Engineer: The target is the regulatory protein MerR, from Bacillales.

Target sequence: MGPKKLANKFMISANTLRNYEAKELIPPAERSANGYRMYTERHEIYLACIQAMAPAFGMEVTTVVLHALQRNELEEALWVVREREVKLYEEKASLDQLVEELNSYADGSQAYDFNQRFRIHEVSRRTGVPKSAIRYWEKSGLFTTERDTDNEYRLYNESHLLKIKMIQILQSSVYSEETVKLKQSIARLEIQNLEQGIKVAERIRNHLNNTIKHQMIGLYYLHQLIRSLDI

Starting binder sequence: DKDKKRLILSWIDKKTGESEEEELTPKEVVKKVKEISSSKKNIKLVKDFVKDVESGELDINSPYIDFIVQDLVNLKIFGPDQ

Predicted structure:
Amino acid sequence: MGPKKLANKFMISANTLRNYEAKELIPPAERSANGYRMYTERHEIYLACIQAMAPAFGMEVTTVVLHALQRNELEEALWVVREREVKLYEEKASLDQLVEELNSYADGSQAYDFNQRFRIHEVSRRTGVPKSAIRYWEKSGLFTTERDTDNEYRLYNESHLLKIKMIQILQSSVYSEETVKLKQSIARLEIQNLEQGIKVAERIRNHLNNTIKHQMIGLYYLHQLIRSLDI
Amino acid sequence: DKDKKRLILSWIDKKTGESEEEELTPKEVVKKVKEISSSKKNIKLVKDFVKDVESGELDINSPYIDFIVQDLVNLKIFGPDQ
């Protein structure tokens, strides 16, 4: 099968196909008697695996897994996948806690103090996020801080903590137009609008639910590739 | 366990609509962002990030480093300016 037909079958560009070859994600193309590139059923199995795994696990994980399989290191490949699955579960658990917290503020069973202020050390301690990441999220426009009038320290509020927690939950998410829009929606959250916060948290939940479905599909195609390699 | 030399950056190729992901040196990150954005202000933010990585003010081996660069791109390069 020629490059154009293969690229069209998998709805990728010819440039993408060449990048996969250059990164050793698929075997080198074979050559016809006339010197034209030719791709086999094995190339199709690899591409199906990449196409299923990349949206679920990202290209970095997919690359590590495929390279490990090419080195006949099946257990390494499987543990890399398992680690990413565990991270998704941890993010889902963090979201469940966040939604429960937001609901308790909204129904009045827990007080929400939007006048409370924190310094960066307390924000870092509460979120587990290094101060450098917090400062760069501000530079990125996730939030804008005010300054303490007495000492010029940056002051953070409960909205800033909420935004940081939400961005953390998306830490392992694969890049997409959806994830960009979701991060922009987090940036627009207002401190007093608990309904807005709950709606954004539910959009994050939908994203995580879609991710676990894609991980299931990715694992199906990973298994098909493993079987084809007889390892 | 290894010295990290490259950052992982993802974007949408506007011509194909495909999501792309690459391992890039800090200088290559600046070059890539210039291909995506014409905003001098936003390109400078990425240049300042790269300067902080090269100087060691940001640890390139931090588990947050790829997150920071990707969120800077997501929120500034793909912001409301089109």
């Amino acid at each position: 099968m020629g490059p154009k037909k293969l690229a069209n079958k998998f709805m990728i560009s010819a440039n993408t196909l060449r990048n996969y070859e250059a990164k050793e994600l698929i075997p080198p193309a074979e050559r016809s008697a006339n010197g034209y590139r030719m791709y086999t059923e094995r190339h199709e199995i690899y591409l199906a695996c990449i196409q299923a795994m990349a949206p679920a696990f990202g290209m970095e994980v997919t690359t590590v897994v495929l390279h490990a399989l090419q080195r006949n290191e099946l257990e390494e490949a499987l543990w890399v996948v398992r680690e990413r699955e565990v991270k998704l579960y941890e993010e889902k658990a963090s979201l469940d806690q966040l939604v429960e917290e937001l609901n308790s503020y909204a129904d009045g069973s827990q007080a929400y103090d939007f006048n409370q202020r924190f310094r960066i050390h307390e924000v870092s301690r509460r979120t587990g996020v290094p101060k450098s990441a917090i400062r760069y999220w501000e530079k990125s426009g996730l939030f804008t801080t005010e300054r303490d009038t007495d000492n010029e320290y940056r002051l953070y509020n409960e909205s800033h903590l909420l935004k940081i927690k939400m961005i953390q939950i998306l830490q392992s998410s694969v890049y997409s137009e959806e994830t960009v829009k979701l991060k922009q929606s987090i940036a627009r959250l207002e401190i007093q609008n608990l309904e807005q916060g709950i709606k954004v948290a539910e959009r994050i939940r939908n994203h995580l639910n879609n991710t676990i479905k894609h991980q299931m599909i990715g694992l199906y195609y990973l298994h098909q590739l493993i079987r084809s390699l007889d390892i | 366990d290894k010295d990290k030399k490259r950052l992982i950056l993802s974007w949408i190729d506007k011509k194909t609509g495909e999501s792309e992901e690459e391992e890039l040196t800090p200088k290559e990150v600046v070059k890539k962002v210039k291909e995506i954005s014409s905003s001098k202000k936003n390109i400078k933010l990425v240049k300042d990030f790269v300067k902080d990585v090269e100087s060691g003010e940001l640890d390139i081996n931090s588990p947050y480093i790829d997150f920071i660069v990707q969120d800077l791109v997501n929120l500034k390069i793909f912001g409301p300016d089109q």

All structures and outcomes here are computed, not measured in experiments.

The first step is Ser10Ile, in the binder's first strand, where the serine rests against target Tyr175. What happens?

Analyst: Predicted binding is much weaker, and no reliable binding arrangement emerges. Isoleucine branches close to the backbone and may fit poorly beside that ring. The starting design remains the current lead.

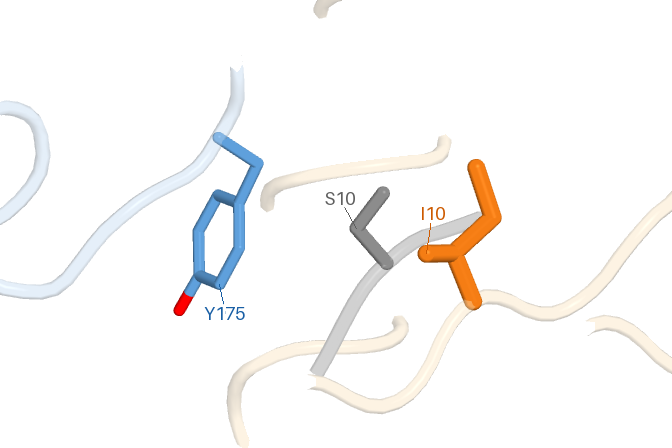
Ser10Ile beside target Tyr175, with the old side chain gray, the new one orange and target residues blue. Dashes in these pictures mark polar contacts in a single prediction; the discussion ignores those that don't recur across predictions.

Engineer: What about Ser19Asp + Leu72Val? Ser19, in the second strand, only grazes target Tyr175, and Leu72, in the third helix, lies against target Ser140.

Analyst: The pair is expected to reduce affinity sharply and is dropped. The binder's placement becomes uncertain. The shorter valine may lose reach, or the added charge may be unwelcome, but their effects can't be separated.

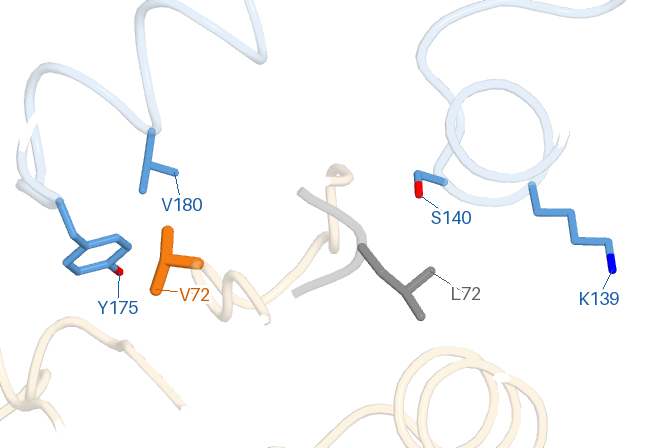
Leu72Val with target Lys139, Ser140, Tyr175 and Val180.

Engineer: The next step is Ser10Phe, again replacing the serine that touches target Tyr175.

Analyst: The modelled interaction gets stronger, and this becomes the current lead. Phe10 lies against target Tyr175, Ser176 and Glu177. The binder shifts, giving up some packing by its Ile8, Ile12 and Leu72, while its Glu23 and Glu57 form salt bridges with target Lys23 and Arg135. Since isoleucine fared badly here, the flat ring probably matters more than hydrophobicity alone.

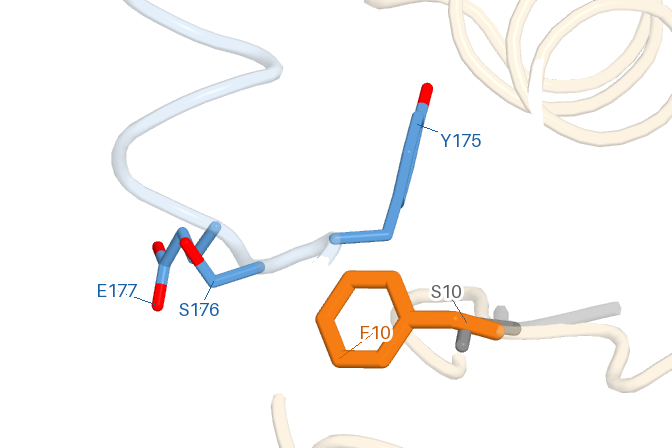
Ser10Phe with target Tyr175, Ser176 and Glu177.

Engineer: And Tyr64Phe? This third-helix tyrosine sits against target Val129, Pro130, Ala133, Trp137 and Gln171.

Analyst: The predicted effect is strongly negative, with no dependable docking, so tyrosine stays. Only a hydroxyl is removed, which suggests that this partly polar site needs it, although the current lead shows no hydrogen bond from it.

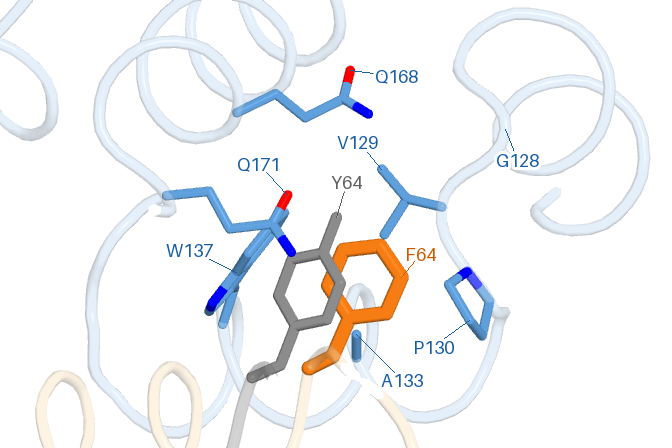
Tyr64Phe with target Val129, Pro130, Ala133, Trp137, Gln168 and Gln171.

Engineer: How does Asp48Asn + Phe67Met fare? Asp48, in the second helix, brushes target Tyr136. Phe67, in the third, leans on target Gln171 and Tyr175.

Analyst: It is expected to hurt a great deal, and neither substitution is kept. Asn48 just reaches target Lys139, while Met67 contacts target Trp137, Ile167, Gln171 and Lys183. The binder moves, and its Phe10, Leu72 and Leu75 each lose a contact. Methionine may draw the helix out of place, though the lost charge could also contribute.

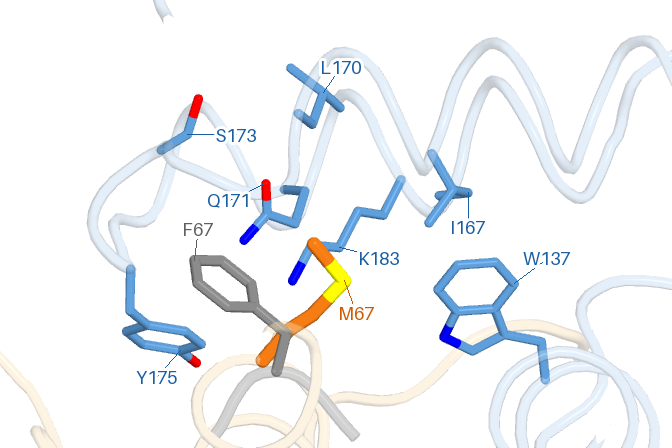
Phe67Met with target Trp137, Ile167, Gln171, Tyr175 and Lys183.

Engineer: Take Ile68Trp + Asp71Tyr, both in the third helix. Ile68 touches target Ala133 and Tyr136. Asp71 hydrogen-bonds to target Trp137 and Tyr175 and forms a salt bridge with target Lys183.

Analyst: Predicted binding is far weaker, with no trustworthy placement, and the current lead stands. Two large rings could crowd the helix face, and tyrosine lacks the charge to pair with target Lys183. Either could be responsible.

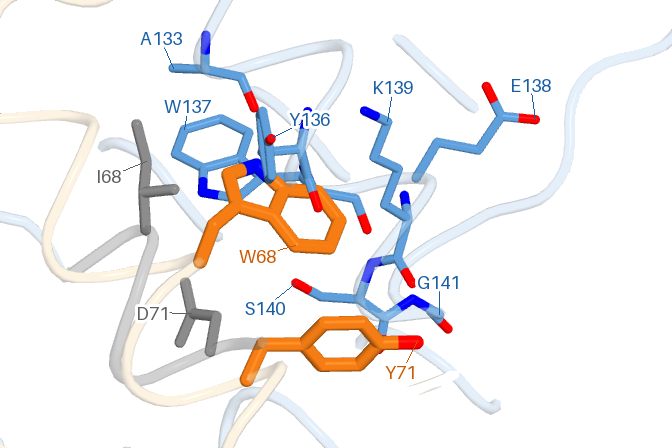
Ile68Trp + Asp71Tyr with target Ala133, Tyr136, Trp137, Lys139 and Ser140.

Engineer: What does Arg6Lys + Phe67Asn do? Arg6 is in a binder loop with no stable target contact, and Phe67 still rests on target Gln171 and Tyr175.

Analyst: This is expected to enhance affinity, and both substitutions enter the current lead. Lys6 likewise stays clear of the target, whereas Asn67 hydrogen-bonds to target Gln171, including its backbone. A small amide can satisfy polar groups that phenylalanine and methionine mainly cover. That is the likelier explanation, though neither substitution appears alone.

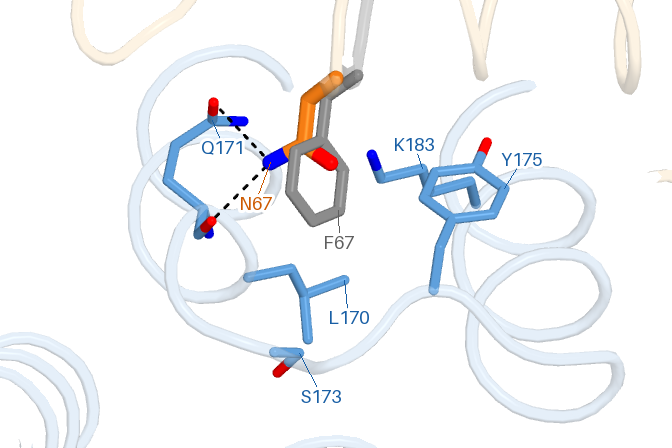
Phe67Asn with target Leu170, Gln171, Ser173, Tyr175 and Lys183.

Engineer: Then comes Asn61Asp, at a binder loop position with no lasting hold on the target.

Analyst: Predicted binding is essentially unchanged, so Asn61 stays. The aspartate finds no steady partner either, which probably leaves its charge facing solvent.

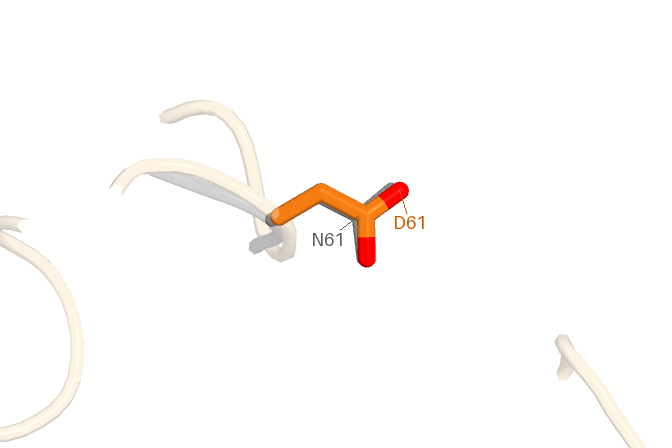
Asn61Asp, with no target residue near enough to draw.

Engineer: How about Tyr64Trp + Gln70Phe? Tyr64 occupies its site around target Pro130 and Trp137, and Gln70, further along the helix, touches target Tyr175.

Analyst: The modelled interaction gets much weaker, and the pair is discarded. No convincing complex forms. Tryptophan is larger than tyrosine and, like phenylalanine, lacks its hydroxyl, but the new ring at binder position 70 might also obstruct the fit.

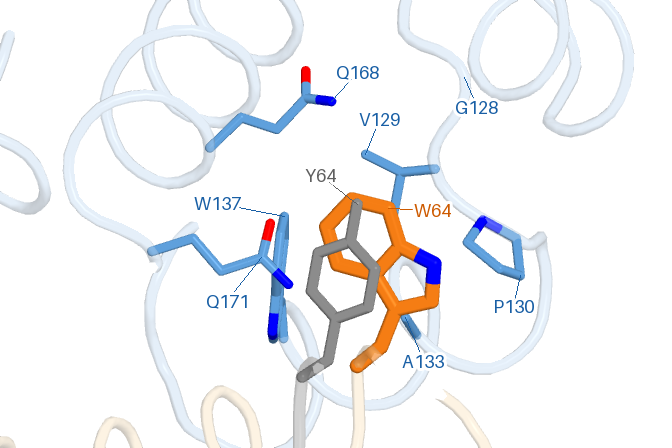
Tyr64Trp with target Val129, Pro130, Ala133, Trp137, Gln168 and Gln171.

Engineer: And Glu18Lys + Gln70Ser? Glu18, in the second strand, has no consistent target contact in the current lead, while Gln70 lies against target Tyr175.

Analyst: The predicted effect is positive, and both are carried forward. Lys18 makes no steady contact. Ser70 still touches target Tyr175 and adds a hydrogen bond to it involving the backbone. Binder Asn67 now reaches that tyrosine too, and binder Tyr64 packs against and hydrogen-bonds to target Gln168. The smaller serine may let the helix settle closer, although a contribution from the charge reversal can't be excluded.

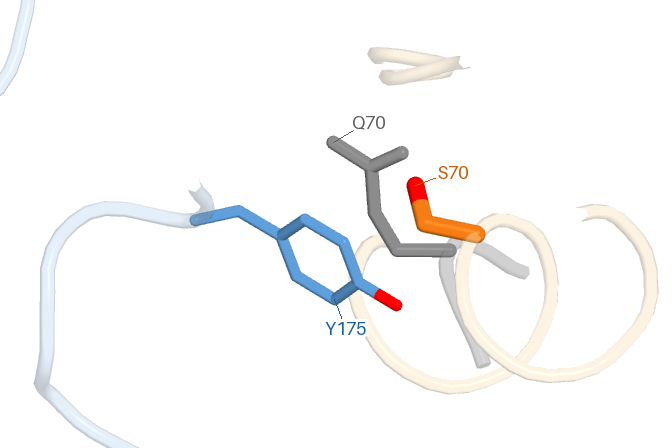
Gln70Ser beside target Tyr175.

Engineer: What follows from Ser19Val + Lys76His? Ser19 now has no regular target partner, and Lys76, in the third helix, rests on target Ser140.

Analyst: The modelled interaction stays about the same, and the current lead holds. Val19 meets target Ser176, while His76 only skims target Lys139 and Ser140. Binder Glu21 and Asn74 gain contacts, but Phe10 loses target Ser176 and Glu177, and the salt bridge to target Lys23 goes. Gains and losses seem to cancel.

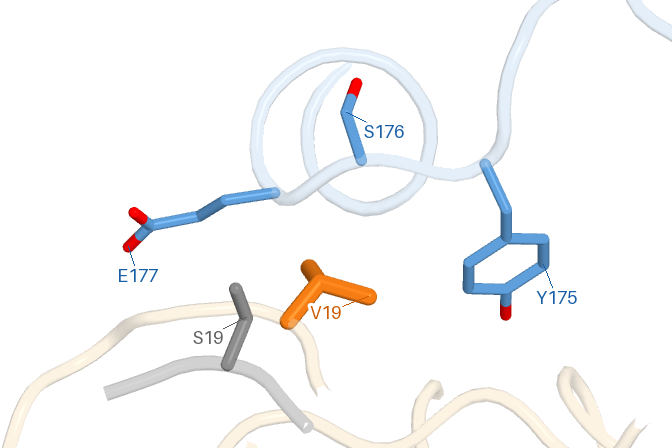
Ser19Val with target Tyr175, Ser176 and Glu177.

Engineer: Consider Asp48Glu alone. The aspartate is only in marginal contact with target Tyr136.

Analyst: It is expected neither to help nor to hurt, and isn't adopted. The longer Glu48 forms a salt bridge with target Lys139, but binder Asp52 loses its own bridge to that lysine. One acid apparently just replaces the other.

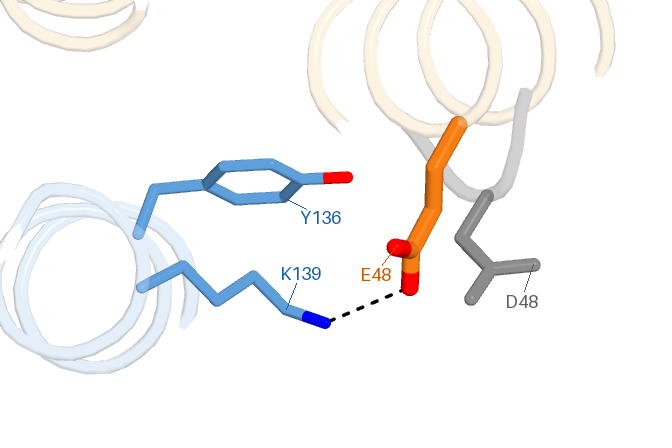
Asp48Glu with target Tyr136 and Lys139.

Engineer: What if the two are combined as Asp48Glu + Lys76His, replacing the residues that graze target Tyr136 and touch target Ser140?

Analyst: The predicted effect is neutral, so the current lead is unchanged. Glu48 again takes target Lys139 from binder Asp52, and His76 has no stable contact. The packing of binder Lys76 therefore seems to contribute little.

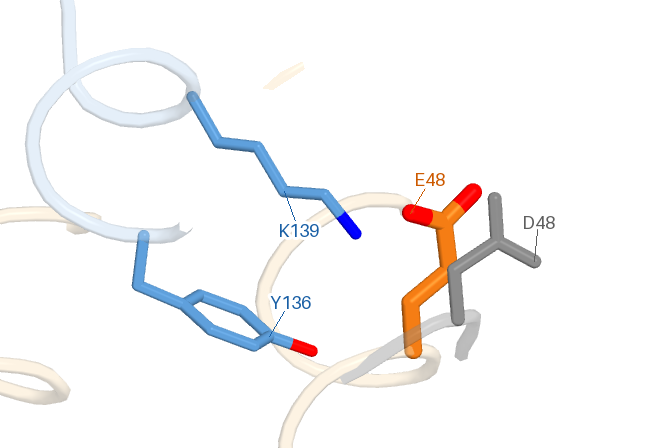
Asp48Glu, from the paired substitution, with target Tyr136 and Lys139.

Engineer: Next is Tyr64Gln + Ser70Ile. Tyr64 has its broad packing and its hydrogen bond to target Gln168, and Ser70 is hydrogen-bonded to target Tyr175.

Analyst: This is expected to reduce affinity greatly and is set aside. The binder has no well-defined position. Glutamine is polar but lacks the ring's packing surface, and isoleucine may be too bulky beside target Tyr175. The loss can't be assigned to just one.

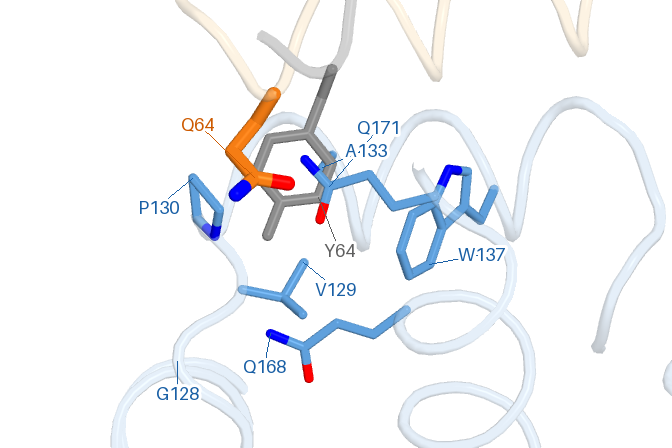
Tyr64Gln with target Val129, Pro130, Ala133, Trp137, Gln168 and Gln171.

Engineer: And Asp48Glu + Leu58Phe? Asp48 brushes target Tyr136, and Leu58, in a binder loop, packs against the same residue.

Analyst: Predicted binding is about level, and neither is kept. Phe58 covers target Ser132 as well as Tyr136. Glu48 pairs with target Lys139 and forms a hydrogen bond with Tyr136 involving the backbone. However, binder Asp52 and Glu23 lose their salt bridges and Phe10 loses target Glu177, which may offset the additions.

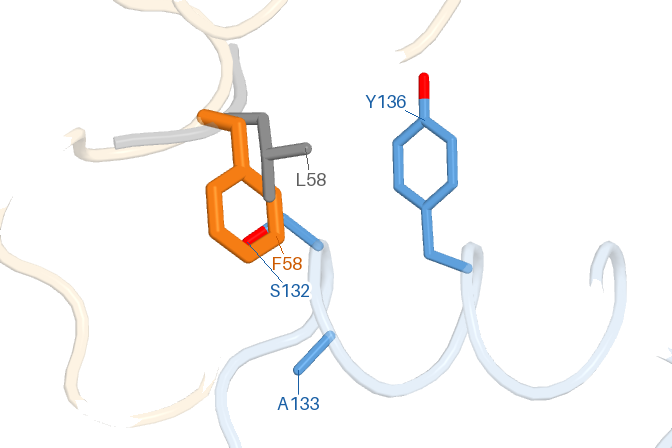
Leu58Phe with target Ser132, Ala133 and Tyr136.

Engineer: Which design comes out best overall?

Analyst: The current lead, carrying Arg6Lys + Ser10Phe + Glu18Lys + Phe67Asn + Gln70Ser. Its predicted binding is far stronger than the starting design's, and its interface is modelled with confidence.

Final sequence: DKDKKKLILFWIDKKTGKSEEEELTPKEVVKKVKEISSSKKNIKLVKDFVKDVESGELDINSPYIDNIVSDLVNLKIFGPDQ

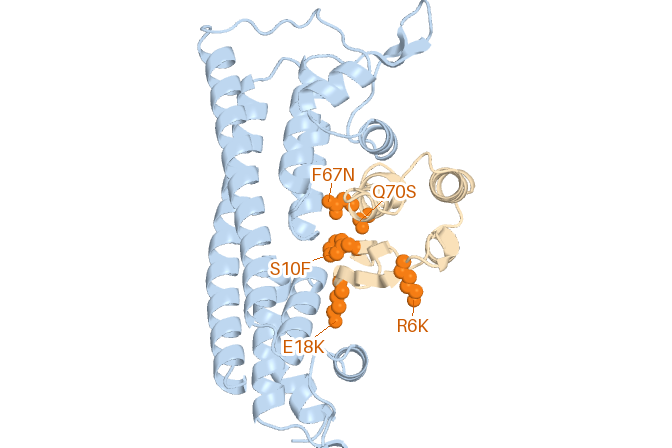
The whole final complex, with the target pale blue, the binder pale orange and side chains that differ from the start as orange spheres.

Engineer: What does this target want from a binder?

Analyst: The predictions favor an interface carried mainly by the binder's third helix. Tyrosine at position 64 supplies a ring against target Val129, Pro130, Ala133 and Trp137, and a hydrogen bond to target Gln168. Small polar residues, Asn67 and Ser70, suit target Gln171 and Tyr175, though each arrived with a second substitution. Binder Asp71 pairs with target Lys183, while Ile68, Leu72 and Leu75 provide aliphatic packing.

Outside that helix, they favor phenylalanine at binder position 10, across target Tyr175, Ser176 and Glu177. Binder Phe49, Asp52 and Leu58 gather around target Tyr136, and one acid appears sufficient for target Lys139.

They argue against isoleucine at binder position 10 and against replacing Tyr64. With less certainty, because these substitutions came in pairs, they also disfavor methionine at 67, bulky hydrophobic residues at 70, large rings at 68 and 71, and valine at 72.